The binder covered a mostly helical surface of a DNA alkylation repair protein. Hydrophobic side chains ran through the middle, with acidic residues along the edges and a tyrosine at one end.

Target sequence: MTYTQIIRELRSLANPRAVEGMARYGINPKNTLGVSIPTLRKIAKRVGKDHMLAQRLWRSGIHEARILAGFIDDPSAITETQMERWASDFDSWDVTDQVCSNLFDNS

The starting design was a 64-residue minibinder with two helices: RNRRAFARIYDIAYRMLEQAERRRERVLRSLPYGSGEYRRAIRALSRQEASLERLLARLERRIR

Computed backbone of the complex, before any changes:
């Protein structure tokens, strides 16, 4: 799948009601679509591992694209500099937890 | 071993836990005491805090 196809699919799955619930408990609703983790895992399985695509998804600033980036990035290809750069962008607990557990812990 | 990156991430996650603890106080104060919404908020906030606590423990092992 291309970057544009992935972004289009994520936006088509947006759930504003889910976003409202997330915002009450401290997840920043800016750039948040409300797509569930199980749905993001299904997308990641179709996409496979792709380091360059993961970096592009991260740069989008979309909450769910960043979680997806953590699923599809290649743990053998990431660098400590990338880890520090992505860490400086962490603004919610769930992105931080998902990226660390699925990517950084395996590097 | 990426120890520098893990140390930075630890500091960020620690601040997130502190923020979550302050948010718990604010959110619960804003809800009808003993309501269903109050109880649902406790469960959600506790899950978030527990996840951050587990993350900090994992990060600490990577820093040594």
């Amino acid at each position: 799948m291309t970057y544009t196809q992935i972004i289009r699919e994520l936006r088509s799955l947006a759930n504003p009601r889910a976003v409202e619930g997330m915002a009450r408990y401290g997840i920043n609703p800016k750039n948040t679509l409300g797509v569930s983790i199980p749905t993001l895992r299904k997308i990641a399985k179709r996409v496979g591992k792709d380091h360059m695509l993961a970096q592009r998804l991260w740069r989008s600033g979309i909450h769910e694209a960043r979680i997806l980036a953590g699923f599809i990035d290649d743990p053998s290809a990431i660098t400590e500099t990338q880890m520090e750069r992505w860490a400086s962008d962490f603004d919610s607990w769930d992105v931080t937890d998902q990226v660390c557990s699925n990517l950084f812990d395996n590097s | 071993r990426n120890r520098r990156a893990f140390a930075r991430i630890y500091d960020i996650a620690y601040r997130m836990l502190e923020q979550a603890e302050r948010r718990r106080e604010r959110v619960l104060r804003s809800l009808p005491y003993g309501s269903g919404e109050y109880r649902r908020a406790i469960r959600a906030l506790s899950r978030q805090e527990a996840s951050l606590e587990r993350l900090l423990a994992r990060l600490e092992r990577r820093i040594r």

All structures and binding outcomes here were computed, not measured. Each candidate was built on, and compared with, the best design so far, called the template.

## Candidate 1: R23Y, L31I

Binder R23 lay against target Y25 and G26, while L31 made no lasting contact. These substitutions likely left complex formation unaffected. Neither new residue engaged the target steadily, suggesting that R23's contacts were dispensable.

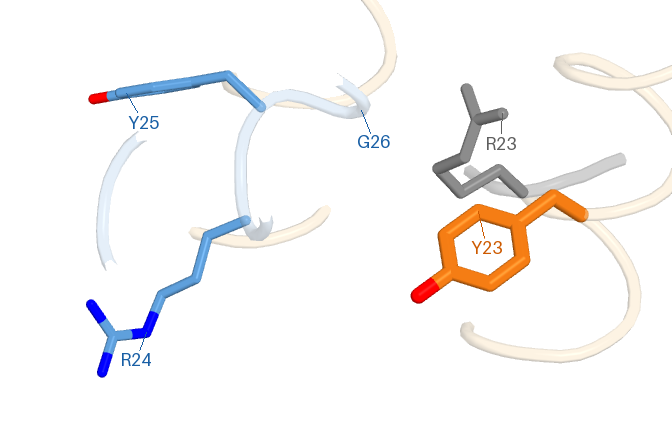
R23Y beside target R24, Y25 and G26, with the old side chain gray, the new one orange and target residues blue. In every panel, a dashed line is a polar contact in that particular model; the text counts only contacts that most of the models share.

## Candidate 2: R4K, R8E, R23K, R58E

Binder R4 formed salt bridges with target E80 and E84, R8 with E84, and R58 with D97 and D105, while R23 touched Y25 and G26. After the substitutions, predicted affinity was far lower. Those bridges vanished, and the new glutamates faced target E84 and D105, probably adding repulsion.

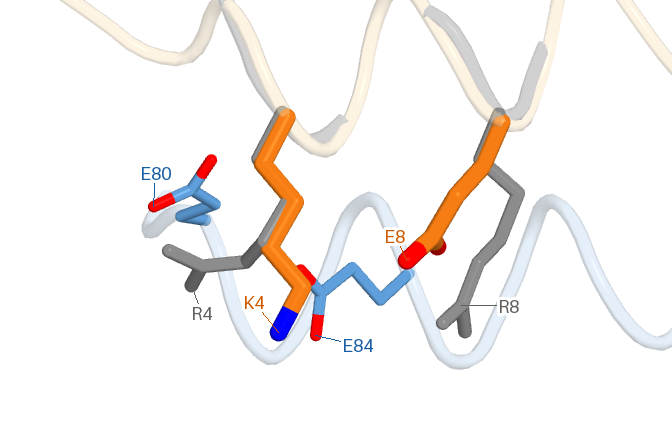
R4K and R8E beside target E80 and E84.

## Candidate 3: F6Y, R62L

Binder F6 rested on target M83 and F104, and R62 hydrogen-bonded to the backbone of target D105. Modelled binding suffered. Y6 kept M83 and bonded to the F104 backbone, while L62 only grazed D105. Losing the arginine's bond may have been the cost, though this pair could not establish that.

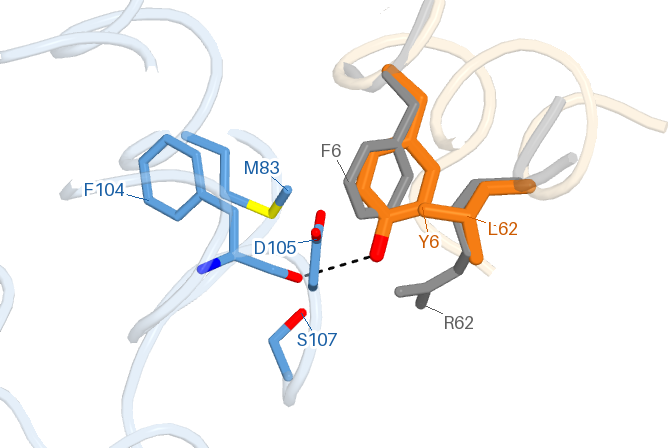
F6Y and R62L with target M83, F104, D105 and S107.

## Candidate 4: R8H

Binder R8 was paired with target E84. Histidine likely made no difference to complex formation. It hydrogen-bonded to E84 and touched target S88, so a salt bridge here seemed unnecessary.

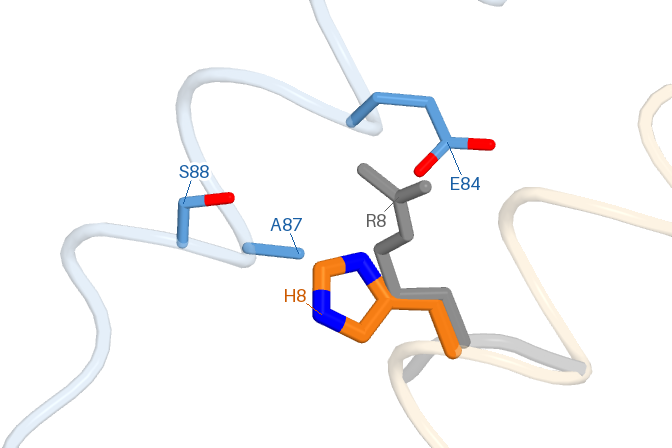
R8H near target E84, A87 and S88.

## Candidate 5: M16F, E37K, L52E, R62E

Binder M16 covered target F90 through W93 and T96, E37 paired with target R24, L52 touched W93, and R62 bonded to D105. Computed affinity dropped. F16 lost F90, K37 lost the salt bridge, E52 put a charge against W93, and E62 sat near acidic D105. Any of these could have contributed.

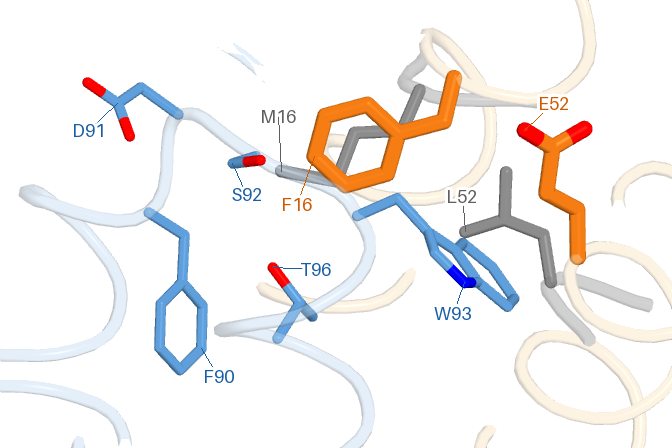
M16F and L52E against target F90, D91, S92, W93 and T96.

## Candidate 6: R8L, Q48R

Binder R8 bridged to target E84, while Q48 touched target W93 and bonded to the Y25 backbone. Predicted binding improved, and this became the template. L8 lay against E84 and A87, and R48 kept W93 but moved its bond to the G26 backbone. Leucine may have extended the hydrophobic contact, although neither substitution was isolated here.

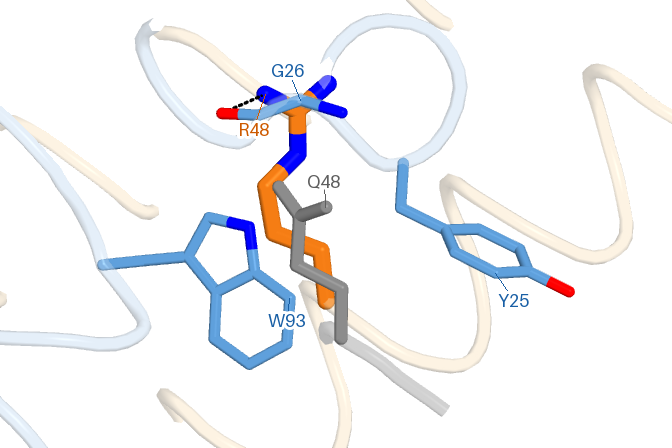
Q48R beside target Y25, G26 and W93.

## Candidate 7: R1M, N2K, F6W, R62V

Binder R1 had no steady partner, N2 touched target E80 and M83 and bonded to S107, F6 met M83 and F104, and R62 bonded to D105. The set likely disfavored complex formation. K2 reached target T79 and W6 reached C100, but the hydrogen bonds from positions 2 and 62 disappeared, perhaps outweighing the extra packing.

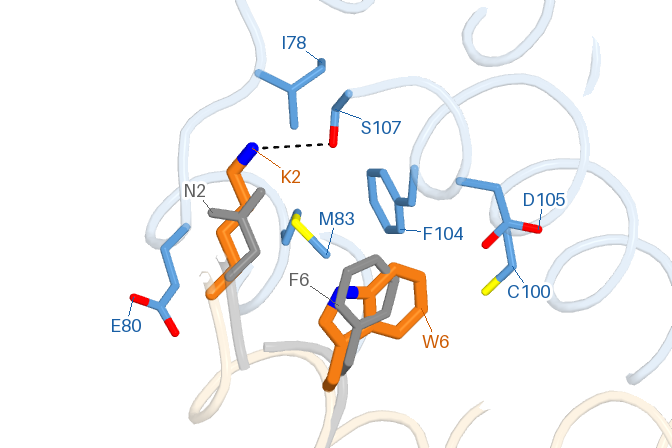
N2K and F6W near target E80, M83, C100, F104 and S107.

## Candidate 8: F6E, I9T

Binder F6 and I9 together covered target M83, A87, F90 and F104. After the substitutions, expected affinity was much lower. The binder could not be placed reliably, leaving no new contacts to read. A charge and a small polar group presumably suited this greasy patch poorly.

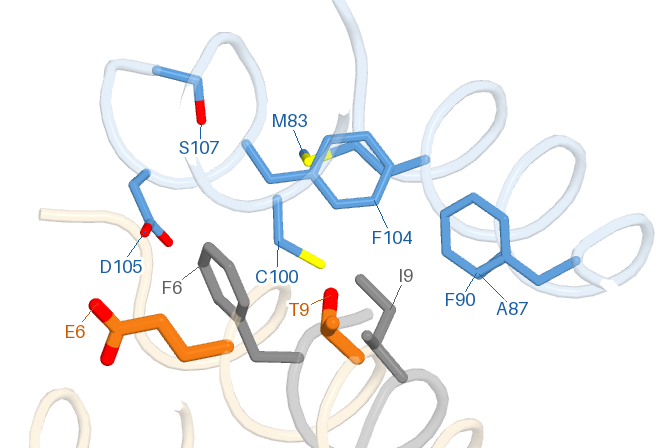
F6E and I9T with target M83, A87, F90 and F104.

## Candidate 9: N2W, A44V, R48L, R58N

Binder N2 contacted target E80, M83 and S107, A44 touched Y25, R48 engaged G26 and W93, and R58 bridged D97 and D105. Modelled binding suffered badly. W2 spread onto target I78 and T79, and V44 kept Y25. However, L48 made no hydrogen bond, N58 merely brushed D105, and binder R4 lost packing against E80 and E84. The weakened grip on the acidic edges was a plausible cause.

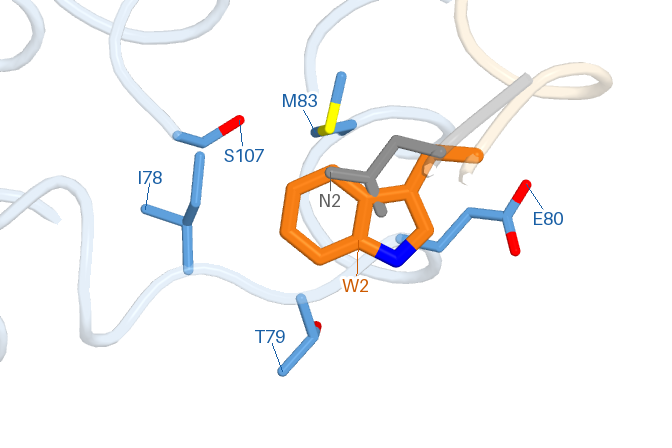
N2W beside target I78, T79, E80, M83 and S107.

## Candidate 10: N2Q, I12L

Binder N2 met target E80, M83 and S107, and I12 sat on target A87. This pair was predicted to disfavor complex formation strongly. Q2 kept only M83, L12 hardly reached A87, and binder R4 lost its bridge to E80. Both changes were chemically conservative, so side-chain shape probably mattered.

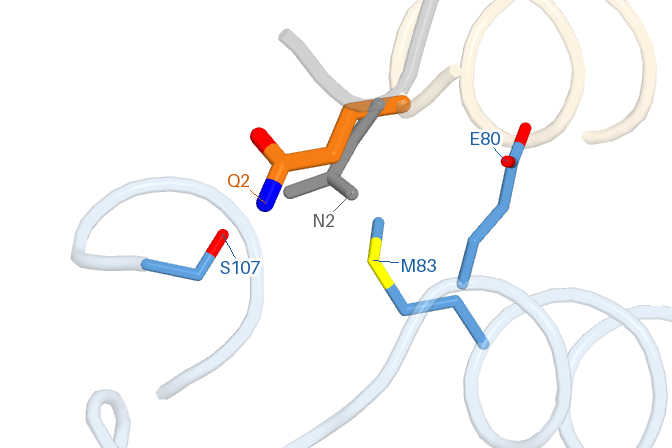
N2Q near target E80, M83 and S107.

## Candidate 11: R48Q

Binder R48 touched target W93 and bonded to the G26 backbone. After the reversion, predicted affinity was about the same, and the template kept R48. Q48 bonded to target Y25 again. Since this candidate differed from the start only by R8L, that leucine probably explained the earlier gain.

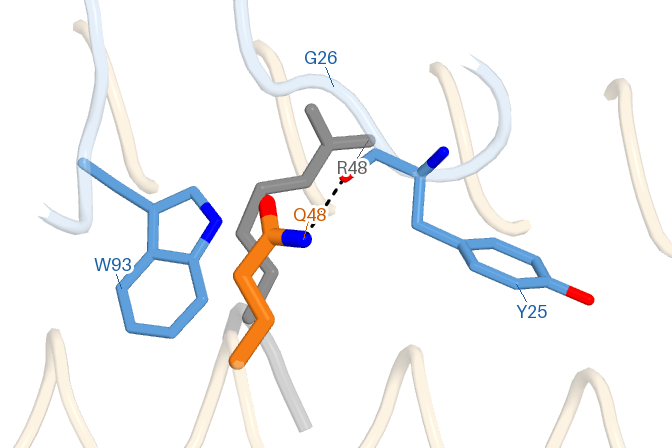
R48Q with target Y25, G26 and W93.

## Candidate 12: N2H, M16Q, L45F, S51R

Binder N2 contacted target E80, M83 and S107, M16 lay along F90 through W93, L45 had no stable contact, and S51 touched W93 and bonded to D97. Computed binding improved, and all four entered the template. H2 retained E80 and M83, Q16 hydrogen-bonded to target T96, F45 settled on Y25, and R51 formed a salt bridge with D97. Better polar pairing and aromatic packing may both have helped, but the credit could not be divided.

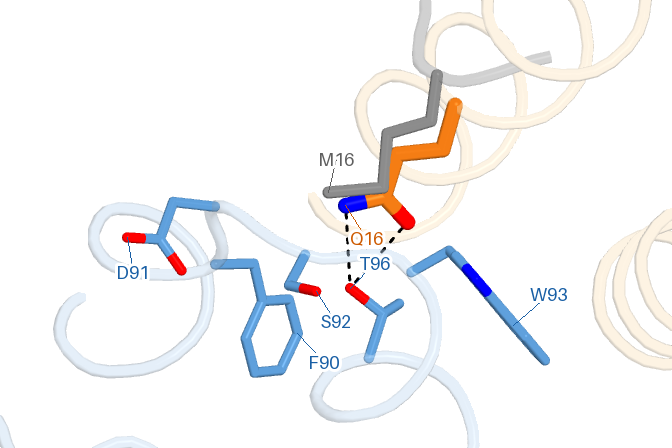
M16Q against target F90, D91, S92, W93 and T96.

## Candidate 13: A5N, F6L, R23W, R62H

Binder A5 sat against target E80 and M83, F6 against M83 and F104, and R23 against Y25 and G26, while R62 bonded to the D105 and S107 backbones. The set likely disfavored complex formation heavily. N5 and W23 made hydrogen bonds to the target backbone, but L6 only skimmed M83 and H62 disengaged. Those two losses were plausible explanations.

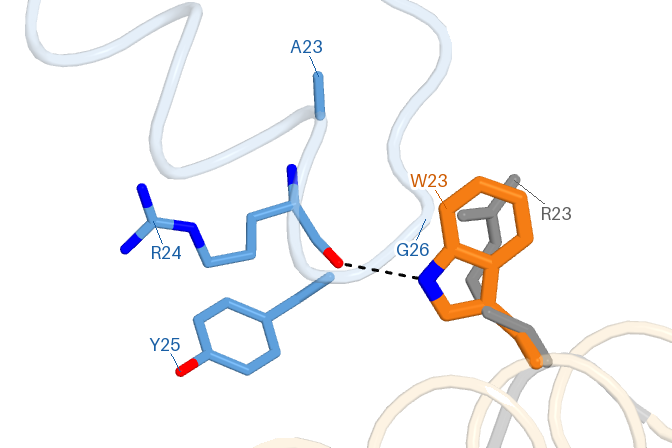
R23W beside target A23, R24, Y25 and G26.

## Candidate 14: F6Y

Binder F6 rested on target M83 and F104. With tyrosine, predicted affinity was essentially unchanged, so F6 stayed. Y6 kept M83 and bonded to target S107 and the F104 backbone, apparently an even trade for packing. This pointed toward R62L as the liability in candidate 3, although the template had since changed.

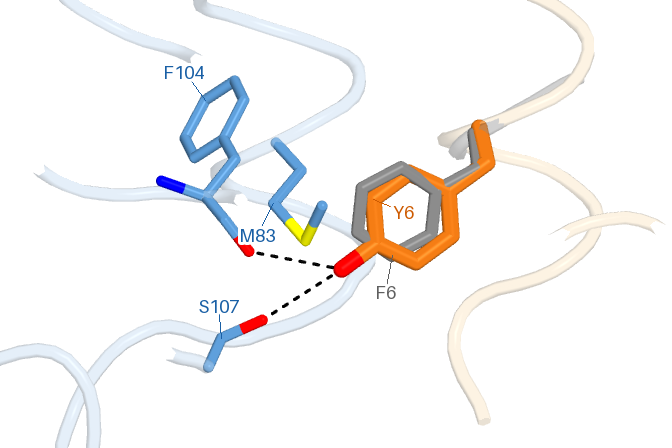
F6Y with target M83, F104 and S107.

## Candidate 15: R48Q

In this template, binder R48 touched target W93 and bonded to the Y25 backbone. With glutamine, modelled binding improved, and Q48 was carried forward. Its contacts were the same and did not explain the gain. One possibility was relief of repulsion from binder R51, a helical turn away and absent in candidate 11.

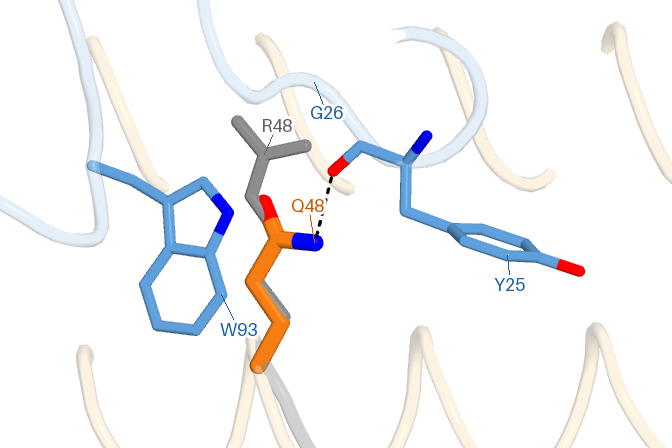
R48Q near target Y25, G26 and W93.

## Candidate 16: E25A

Binder E25 had no consistent target contact. The substitution likely had no effect on complex formation and was not kept. Alanine found no partner either, as expected away from the interface.

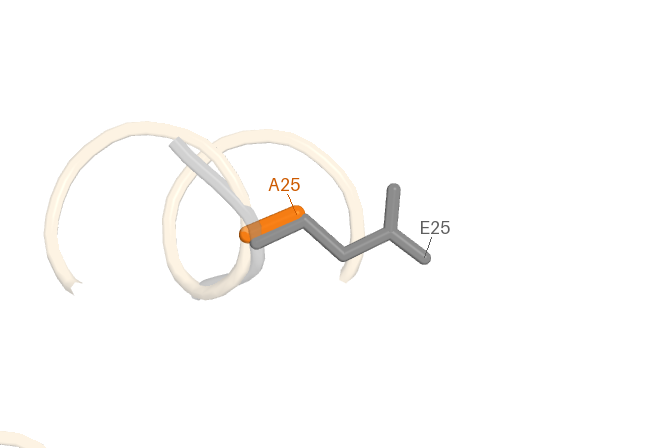
E25A, with no target residue close enough to draw.

## Candidate 17: R3E, Q16S, A41S, F45L

Binder R3 and A41 only grazed target E80 and Y25, respectively, while Q16 engaged W93 and T96 and F45 lay on Y25. Afterward, predicted affinity was lower. E3 and S41 remained marginal and L45 still touched Y25, but S16 lost T96 and scarcely reached W93. Serine may have been too short, though it was not tested alone.

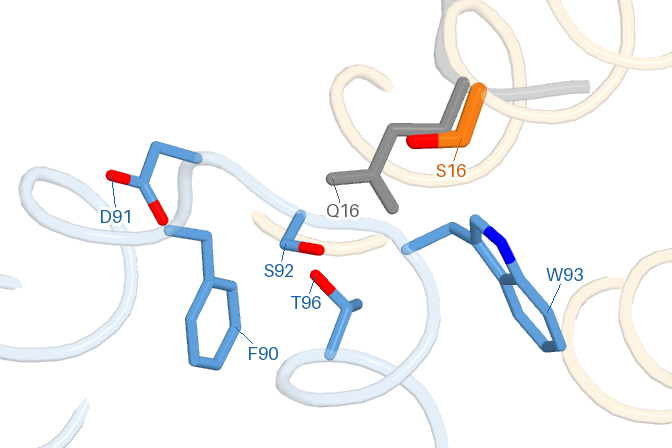
Q16S beside target F90, D91, S92, W93 and T96.

## What the predictions favored

Candidate 15 was the best overall, with far better predicted binding than the start. It carried N2H, R8L, M16Q, L45F and S51R.

Final sequence: RHRRAFALIYDIAYRQLEQAERRRERVLRSLPYGSGEYRRAIRAFSRQEARLERLLARLERRIR

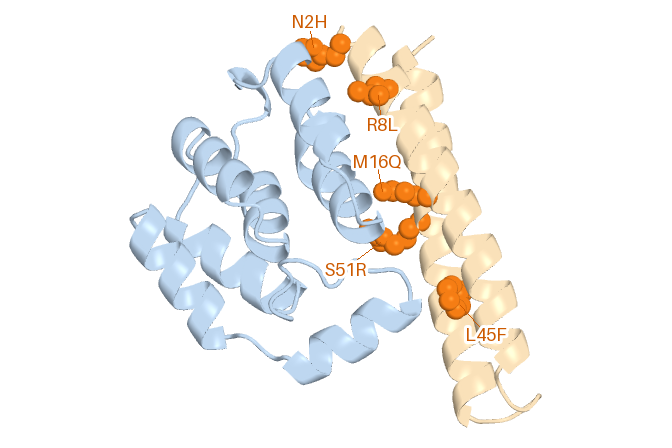
The final complex, with the target pale blue, the binder pale orange and side chains that differ from the start as orange spheres.

On the binder's first helix, the predictions favored a hydrophobic face over target M83, A87, F90 and F104: an aromatic ring at 6, leucine at 8 and isoleucines at 9 and 12. Farther along, they favored glutamines at 16 and 48, bonding to target T96 and the Y25 backbone while flanking W93. Binder F45, L52 and L55 added nonpolar cover for target Y25, W93 and C100.

At the acidic edges, the predictions favored binder arginines: R4 for target E80 and E84, R51 for D97, R58 for D105, and R62 for the nearby backbone. They disfavored candidates that put glutamate beside those acids, made positions 6 and 9 polar, reshaped positions 2 and 12 together, or removed R58 or R62. Most of those changes came in groups, so the overall pattern was better supported than any single residue's role.